# An antibody Fv against a minor capsid protein

An asparagine stood out at this site on a bacterial minor capsid protein: it sat beside a glycine in a loop that both chains of the starting antibody Fv touched.

Target sequence: MAKPMRRSLLIHTVEYLEYKGEDDSWGGSDNYAEPVKLERVRIEPKKTFVSNGNGDSVVMQTLLFHDAVHSTPITFKEKSKVIFNGKEMTVSKVSDFYDRSRLHHVEVALV

Starting design: VH: QVQLQQSGAELVKPGASVKLSCKASGYTFTGSLMNWVRQRPEQGLEWIGWIDPENGDTQYNEKFKGKATLTTDTSSSTAYMQLSRLTSEDSAVYFCARFEGTVGFAYWGQGTLVTVSA VL: DIVMTQSPATLSVTPGDRVSLSCRASQSIRYFLHWYQQKSHESPRLLIKYRKTLESGIPSRFSGSGSGSDFTLSINSVEPEDVGVYYCQNSKEQRTTFGAGTKLELK

Folding the sequences together gives this model.
Amino acid sequence: MAKPMRRSLLIHTVEYLEYKGEDDSWGGSDNYAEPVKLERVRIEPKKTFVSNGNGDSVVMQTLLFHDAVHSTPITFKEKSKVIFNGKEMTVSKVSDFYDRSRLHHVEVALV
Amino acid sequence: QVQLQQSGAELVKPGASVKLSCKASGYTFTGSLMNWVRQRPEQGLEWIGWIDPENGDTQYNEKFKGKATLTTDTSSSTAYMQLSRLTSEDSAVYFCARFEGTVGFAYWGQGTLVTVSA
Amino acid sequence: DIVMTQSPATLSVTPGDRVSLSCRASQSIRYFLHWYQQKSHESPRLLIKYRKTLESGIPSRFSGSGSGSDFTLSINSVEPEDVGVYYCQNSKEQRTTFGAGTKLELK
């Protein structure tokens, strides 16, 4: 049985603005919900090695780790905004990770 | 609960340096940027810069490059700002401030008065 | 740097007045605009973040509006305790600039 992510790793707080979808005929900032505070998450740069026939290269991508037990409950949606330390990023991919039938944590790719 | 406790007032001579401190409690120190703000007498607020305690990264207002140096000591949860080559124009109250979440300075220290006098 | 321009510089009011304080950015800052109140001999106090989101514990008579480059802080019925200086703040791209402030005082 996998343990929750340790609280000592979950030291970050972010603002999350859910994407409301294109069906709203709103302009500008009205395409997003009001900010909600997500506590006890982990923001990390992630090194990704990409092979293209000429050798490996390193691509940096920001990941948000959300623990099902400790982090502020939320369901992430692609195209939503995440603000961390004043930097705004966009949710590009949401990956759910299960321990058997129970959600263990979520990894959120940010661009 | 979050608290930012700043060091006491400083009286210094022109040309000297001073190192101000801001001790944090009530949150994980390395999880948030620490900002510094200057307020000269009867004047508004001026952002000096921020430091990321997790990795030591900084960003400065160009006006303060060469004047202010930001550091941290994570073992004591304390941020520092060194002000160098002080002149009377540096006489001010200096605040440390921290975001609630990711923007907006929700938590401020009480301010440290620096007086530069011959 | 983005210049934040506040007007008026001073606003003299009577308790009960509805007032509006203006803040304009030299270029679009979208919703990265925050408002502070500073009373005499105190540290600034965050009132509103993201142009319109009221901080916990702030009276509902305060409100904010605007986007892009033109923003307003409103007090719908001024109370004597609201005397102080009000600052707007840009935080776009992790860089902070403040307006010069609007002083609110009683007649």
């Amino acid at each position: 049985m996998a343990k929750p992510m340790r609280r000592s790793l979950l030291i970050h707080t972010v603002e999350y603005l859910e994407y409301k979808g294109e069906d709203d005929s709103w302009g500008g900032s009205d395409n997003y919900a009001e900010p909600v505070k997500l506590e006890r998450v982990r923001i990390e740069p992630k090194k990704t090695f990409v092979s293209n026939g000429n050798g490996d290269s390193v691509v940096m991508q920001t990941l948000l780790f959300h623990d099902a037990v400790h982090s502020t409950p939320i369901t992430f949606k692609e195209k939503s905004k995440v603000i961390f330390n004043g930097k705004e990023m966009t949710v590009s991919k949401v990956s759910d990770f299960y321990d058997r039938s129970r959600l263990h944590h979520v990894e959120v790719a940010l661009v | 609960q979050v608290q930012l406790q700043q060091s006491g007032a400083e009286l210094v001579k022109p040309g000297a340096s001073v190192k101000l401190s801001c001790k944090a409690s009530g949150y994980t120190f390395t999880g948030s940027l620490m900002n510094w703000v200057r307020q000269r007498p009867e004047q508004g607020l001026e952002w000096i810069g921020w430091i990321d305690p997790e990795n030591g990264d900084t960003q400065y207002n160009e006006k303060f490059k060469g004047k202010a140096t930001l550091t941290t000591d994570t073992s004591s949860s304390t941020a520092y700002m060194q002000l160098s080559r002080l002149t009377s124009e540096d006489s001010a109250v200096y605040f440390c401030a921290r975001f609630e979440g990711t923007v907006g300075f929700a938590y401020w220290g009480q301010g440290t008065l620096v007086t530069v006098s011959a | 740097d983005i210049v934040m321009t506040q007007s008026p510089a001073t606003l003299s009011v009577t308790p009960g007045d509805r007032v509006s304080l203006s803040c304009r950015a030299s270029q679009s800052i979208r919703y990265f605009l925050h408002w502070y109140q500073q009373k005499s001999h105190e540290s600034p106090r965050l009132l509103i973040k993201y142009r319109k989101t009221l901080e916990s514990g702030i009276p509902s008579r305060f409100s904010g509006s605007g986007s892009g480059s033109d923003f307003t802080l409103s007090i719908n019925s001024v109370e004597p305790e609201d005397v102080g200086v009000y600052y707007c703040q840009n935080s776009k791209e992790q860089r902070t600039t403040f307006g010069a402030g609007t002083k609110l005082e009683l007649k």

That asparagine was the target's N85. Around it lay hydrophobic I11, L17 and I83, acidic E15, D30, E34 and E88, and basic K37. Antibody residues are marked heavy or light and numbered sequentially along each chain; residues with no chain label belong to the target.

Every structure and every effect on binding described here came from computer prediction, not from experiment. Each variant was compared with the parent, the best design up to that point.

## 1. Heavy F99Y

Heavy F99, in CDR-H3, rested against N85. With tyrosine there, the variant ranked level with the parent and was not kept. The new ring leaned on the same asparagine, so its hydroxyl seemed to add little.

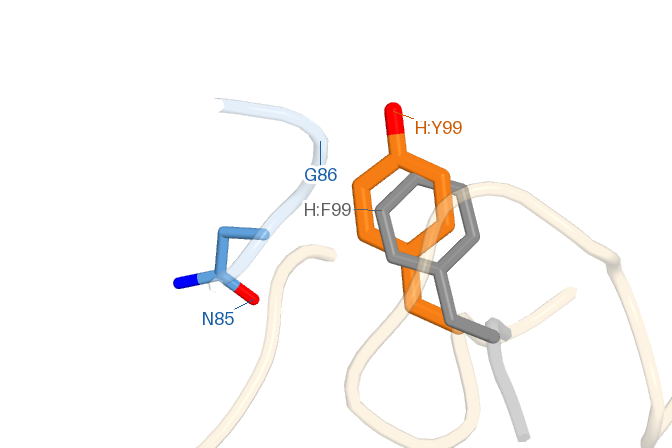
Heavy F99Y beside N85 and G86, with the old side chain gray, the new one orange and target residues blue. These views use one predicted model apiece and draw its polar contacts as dashes; the text counts only contacts that most of the models share.

## 2. Heavy G101K

Heavy G101, also in CDR-H3, only grazed T13 and E15. The lysine replacement ranked far lower. No reliable pose emerged, so its contacts could not be read. A long side chain may simply have had no room, despite the acid nearby.

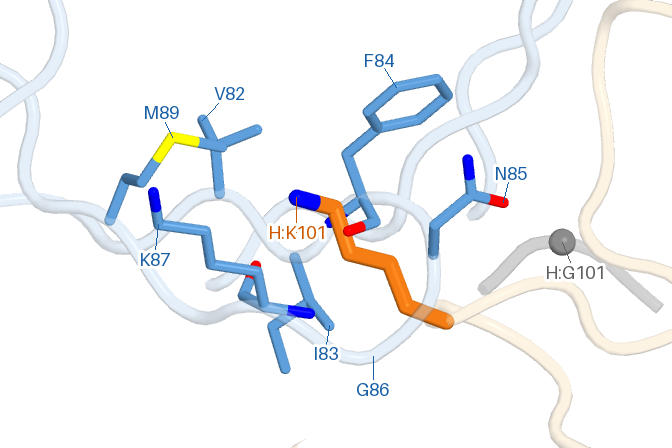
Heavy G101K laid onto the parent's pose, with target residues V82 to K87 and M89.

## 3. Heavy G31V

In CDR-H1, heavy G31 made only faint contact with I11, H12 and F84. Valine ranked higher and was carried forward. It packed against I11 and H12, and its backbone hydrogen-bonded to N85. Heavy T28 left I11, and heavy E54 lost its hydrogen bond to H12 and salt bridge to R42. Filling the space beside I11 with a compact hydrophobic group apparently outweighed those losses.

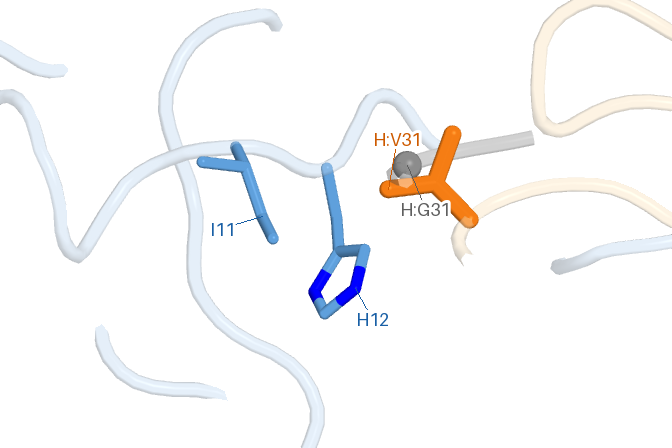
Heavy G31V with I11 and H12.

## 4. Heavy V103S

Heavy V103, in CDR-H3, lay against G86. The serine variant ranked higher and became the parent. Serine scarcely reached G86, while light T53 picked up a hydrogen bond to E34, as seen in the starting design. A smaller, polar residue may have let the loop settle more easily, though the local contacts offered no clear explanation.

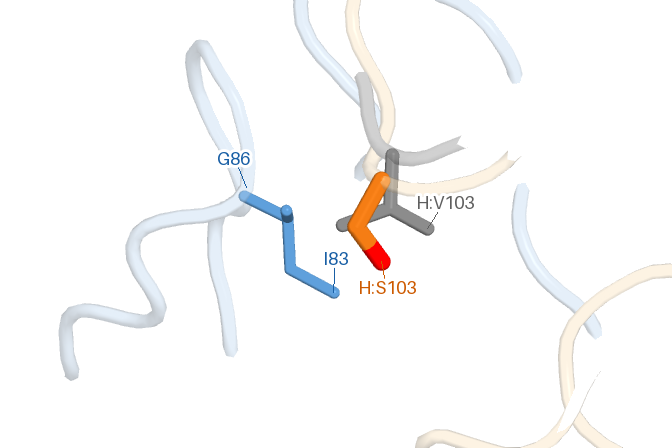
Heavy V103S with I83 and G86.

## 5. Light Y50F

Light Y50, in CDR-L2, packed against P35 and I83. Removing its hydroxyl left the ranking essentially unchanged, and tyrosine stayed. Phenylalanine covered both residues along with E15, suggesting that the ring did most of the work.

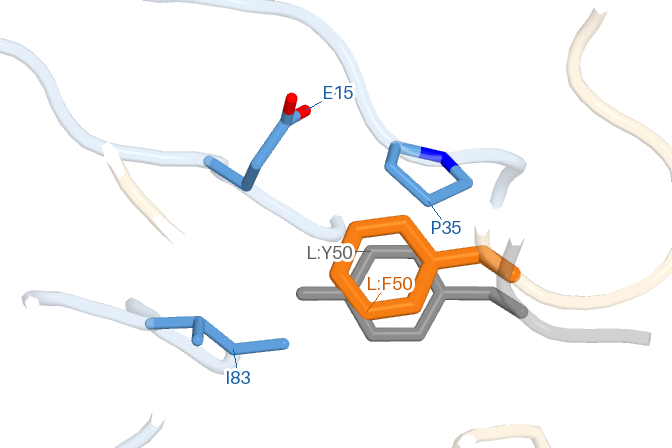
Light Y50F with E15, P35 and I83.

## 6. Heavy V31L

Heavy V31 touched I11 and H12 and bonded to N85 through its backbone. Lengthening it to leucine gave a lower-ranked variant. Leucine held I11 and the backbone bond but lost H12, although light Y50 gained a hydrogen bond to E15. With glycine and leucine both behind valine, this spot seemed to suit a short, branched shape.

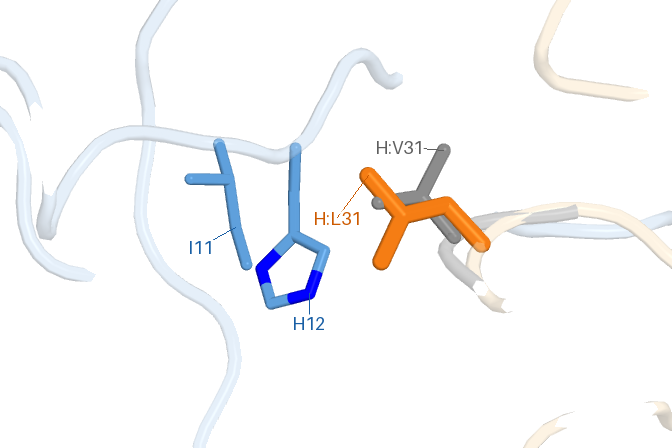
Heavy V31L with I11 and H12.

## 7. Heavy T102G

Heavy T102, in CDR-H3, packed on E15 and shared a backbone-to-backbone hydrogen bond with G86. Glycine ranked higher and was retained. The G86 bond survived, the backbone of heavy G101 paired with that of E15, heavy F99 reached G86, and light Y50 hydrogen-bonded to E15. Losing the side chain probably let the loop lie closer to the target, where its main chain could do the binding.

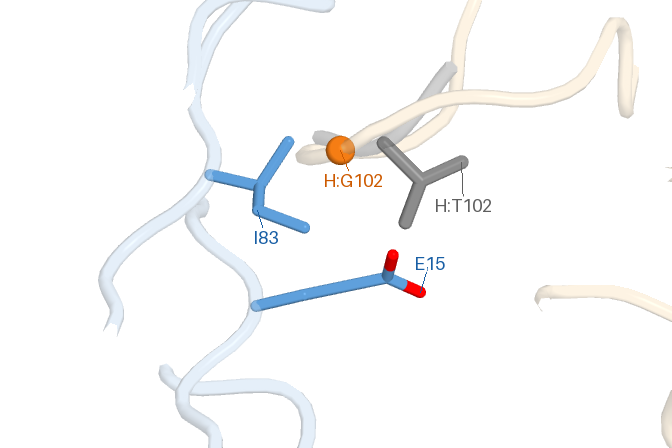
Heavy T102G with E15 and I83.

## 8. Light I29V

Light I29, in CDR-L1, had no lasting contact with the target. Shortening it to valine moved the design neither higher nor lower, and the parent stood. Valine also stayed off the interface. New packing of light F32 on I83 and light K49 on E15 brought no evident benefit.

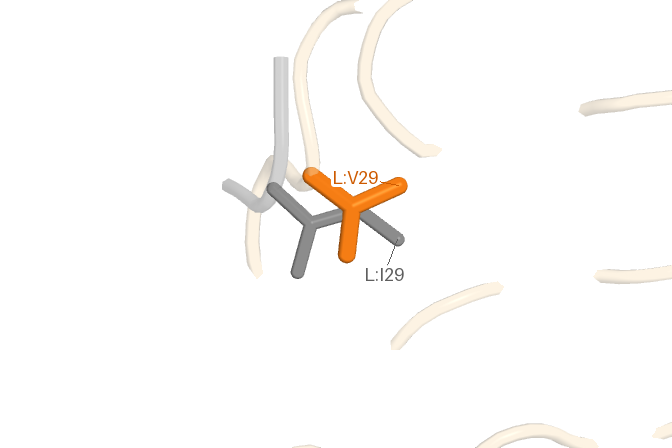
Light I29V, with no target residue near enough to draw.

## 9. Light R51E

Light R51, in CDR-L2, brushed S29 and D30. Reversing its charge sent the design lower in rank. Glutamate made no persistent contact, light K52 lost its salt bridges to D30 and E34, and light T53 lost its hydrogen bond to E34. An acid facing this acidic patch was probably repelled, disturbing its neighbors too.

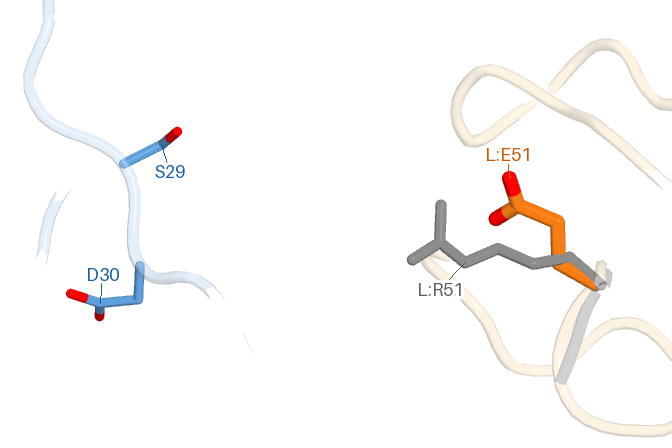
Light R51E with S29 and D30.

## 10. Heavy S32F

Heavy S32, in CDR-H1, was only just in contact with N85. The much larger phenylalanine ranked about the same and was not adopted. It packed on F84, as did heavy V31. However, heavy G101 switched its backbone bond from E15 to N85, heavy E100 came near the like-charged E15, and light K52 lost its bridge to D30. The gains and losses may have cancelled.

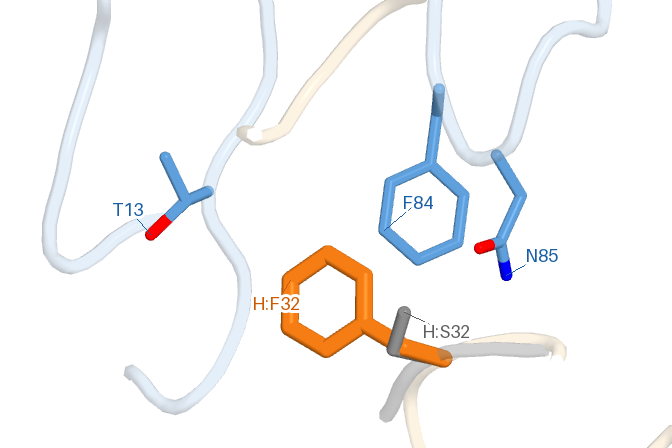
Heavy S32F with T13, F84 and N85.

## 11. Heavy S32D

Aspartate next replaced the same serine at the edge of N85. This variant ranked lower. The side chain still hardly met N85, and the bridge from light K52 to D30 disappeared. That bridge had also vanished with phenylalanine without a drop in rank, so a likelier cost was an unpartnered charge at the interface.

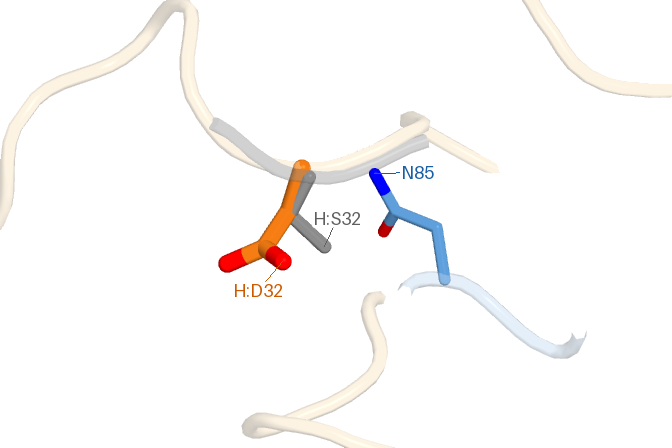
Heavy S32D with N85.

## 12. Light Y31R

Light Y31, in CDR-L1, packed on L17 and hydrogen-bonded to E88. Arginine produced no clear change in rank, so tyrosine remained. It kept the L17 contact and formed salt bridges with D30 and E88, while light F32 reached I83 and light R30 was no longer close to K81. Exposed salt bridges often repay little more than the cost of displacing water, which may explain the tie.

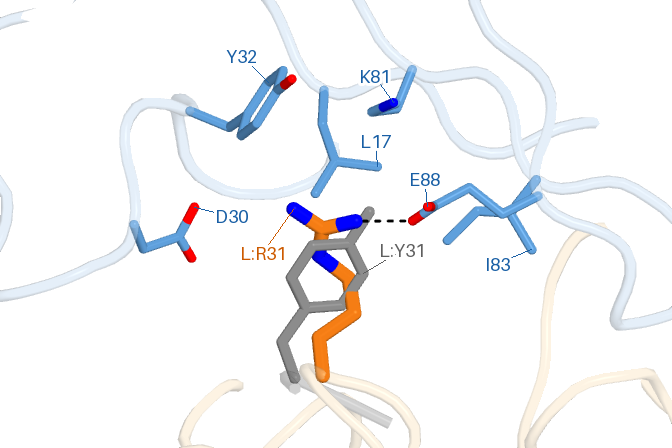
Light Y31R with L17, D30, Y32, K81, I83 and E88.

## 13. Heavy G102M

Heavy G102 met the target through its backbone bond to G86. With methionine in its place, the design ranked far lower. That bond persisted and the side chain packed on E15, but heavy F99 lost G86 and light K52 lost its bridge to D30. Threonine had also touched E15 and ranked below glycine, so bulk here probably hindered a close fit.

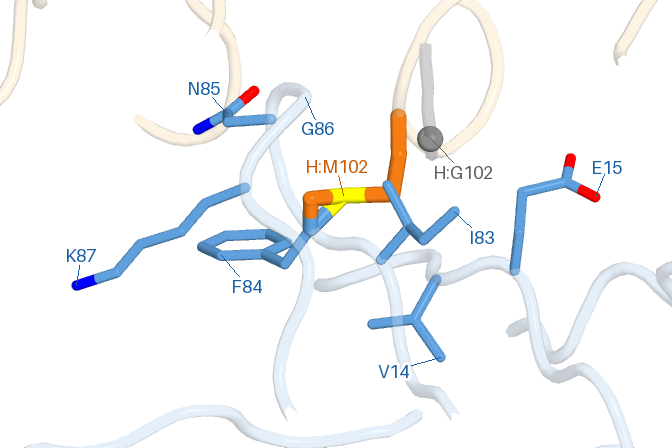
Heavy G102M with V14, E15 and I83 to K87.

## 14. Heavy S32N

Heavy S32, with its marginal touch on N85, was changed to asparagine. The variant tied with the parent, which was kept. Asparagine hydrogen-bonded to N85, the backbone of heavy G102 also paired with N85, and light F32 packed on I83, but heavy G101 lost its backbone bond to E15. Since this amide resembles aspartate in size, the comparison pointed to charge as aspartate's likely problem.

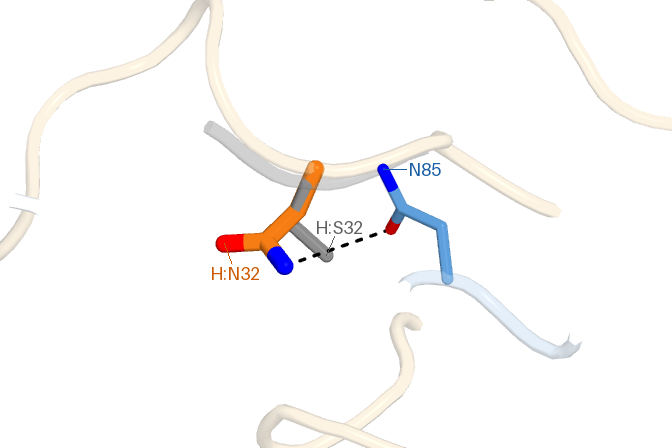
Heavy S32N with N85.

## 15. Heavy F99H

In this parent, heavy F99 lay against both N85 and G86. Histidine ranked on a par with it and was not taken forward. The smaller ring kept only N85, while heavy S103 packed on G86. Light K49 gained packing on E15, and light K52 lost its bridge to E34. Phenylalanine, tyrosine and histidine all seemed able to supply a flat face for N85.

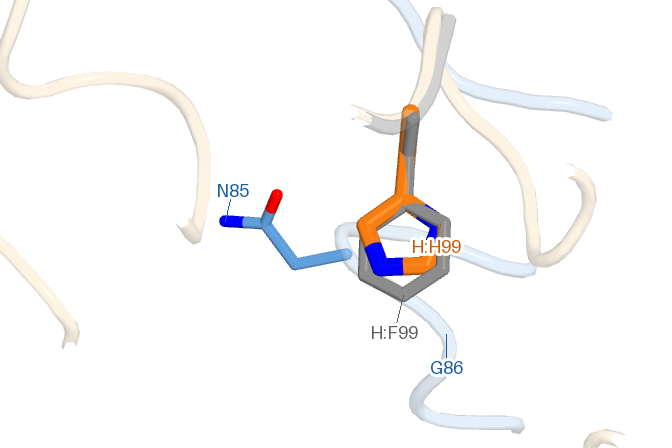
Heavy F99H with N85 and G86.

## 16. Heavy G101S

Heavy G101 paired its backbone with that of E15. Adding a serine side chain lowered the rank. Serine preserved that pairing, packed on T13, V14 and E15, and added a hydrogen bond to E15. Yet heavy E100 stopped packing on K37, and light T53 on P35. Together with the lysine result, this suggested that the loop needed glycine's small size or backbone freedom here.

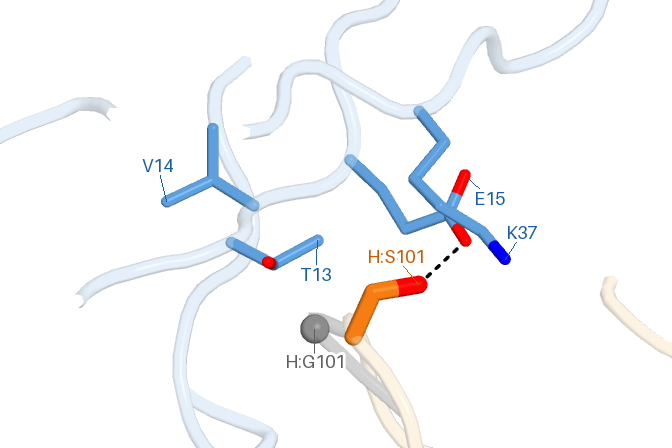
Heavy G101S with T13, V14, E15 and K37.

## The resulting design

The best design carried heavy G31V, T102G and V103S, with the light chain unchanged. It ranked far higher than the start, and its predicted interface was of moderate confidence.

Final sequence: VH: QVQLQQSGAELVKPGASVKLSCKASGYTFTVSLMNWVRQRPEQGLEWIGWIDPENGDTQYNEKFKGKATLTTDTSSSTAYMQLSRLTSEDSAVYFCARFEGGSGFAYWGQGTLVTVSA VL: DIVMTQSPATLSVTPGDRVSLSCRASQSIRYFLHWYQQKSHESPRLLIKYRKTLESGIPSRFSGSGSGSDFTLSINSVEPEDVGVYYCQNSKEQRTTFGAGTKLELK

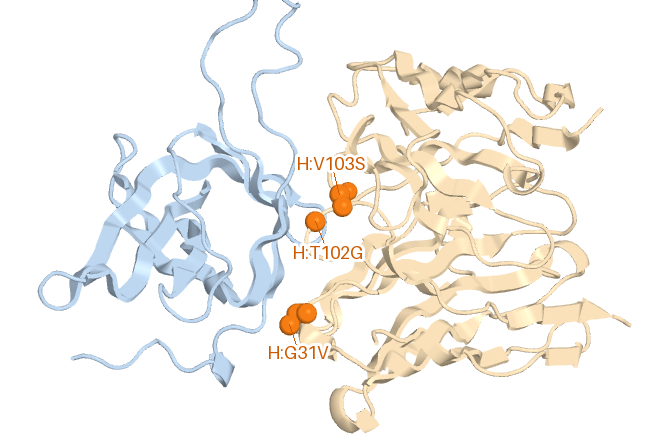
The whole final complex, with the target pale blue, the binder pale orange and the changed side chains as orange spheres.

## What this target wants from a binder

The predictions favored a slim CDR-H3, with glycines at heavy 101 and 102 bonding through their backbones to E15 and G86, followed by a small serine at heavy 103. They also favored valine at heavy 31, against I11 and H12. A ring at heavy 99, of any kind tried, met N85, which heavy L33 and light Q94 also contacted.

In the light chain, an aromatic ring at 50 covered P35 and I83, and either tyrosine or arginine at 31 spanned L17 and E88. Complementary charges completed the modelled interface: light K49 with E15, light K52 with D30 and E34, light R30 with E88, and heavy E100 with K37. None of those four was replaced, so their individual worth remained untested.

The predictions argued against side chains at heavy 101 or 102, leucine at heavy 31, and acids at heavy 32 or light 51. Added contacts did not reliably raise the rank, and a close backbone fit appeared to matter more.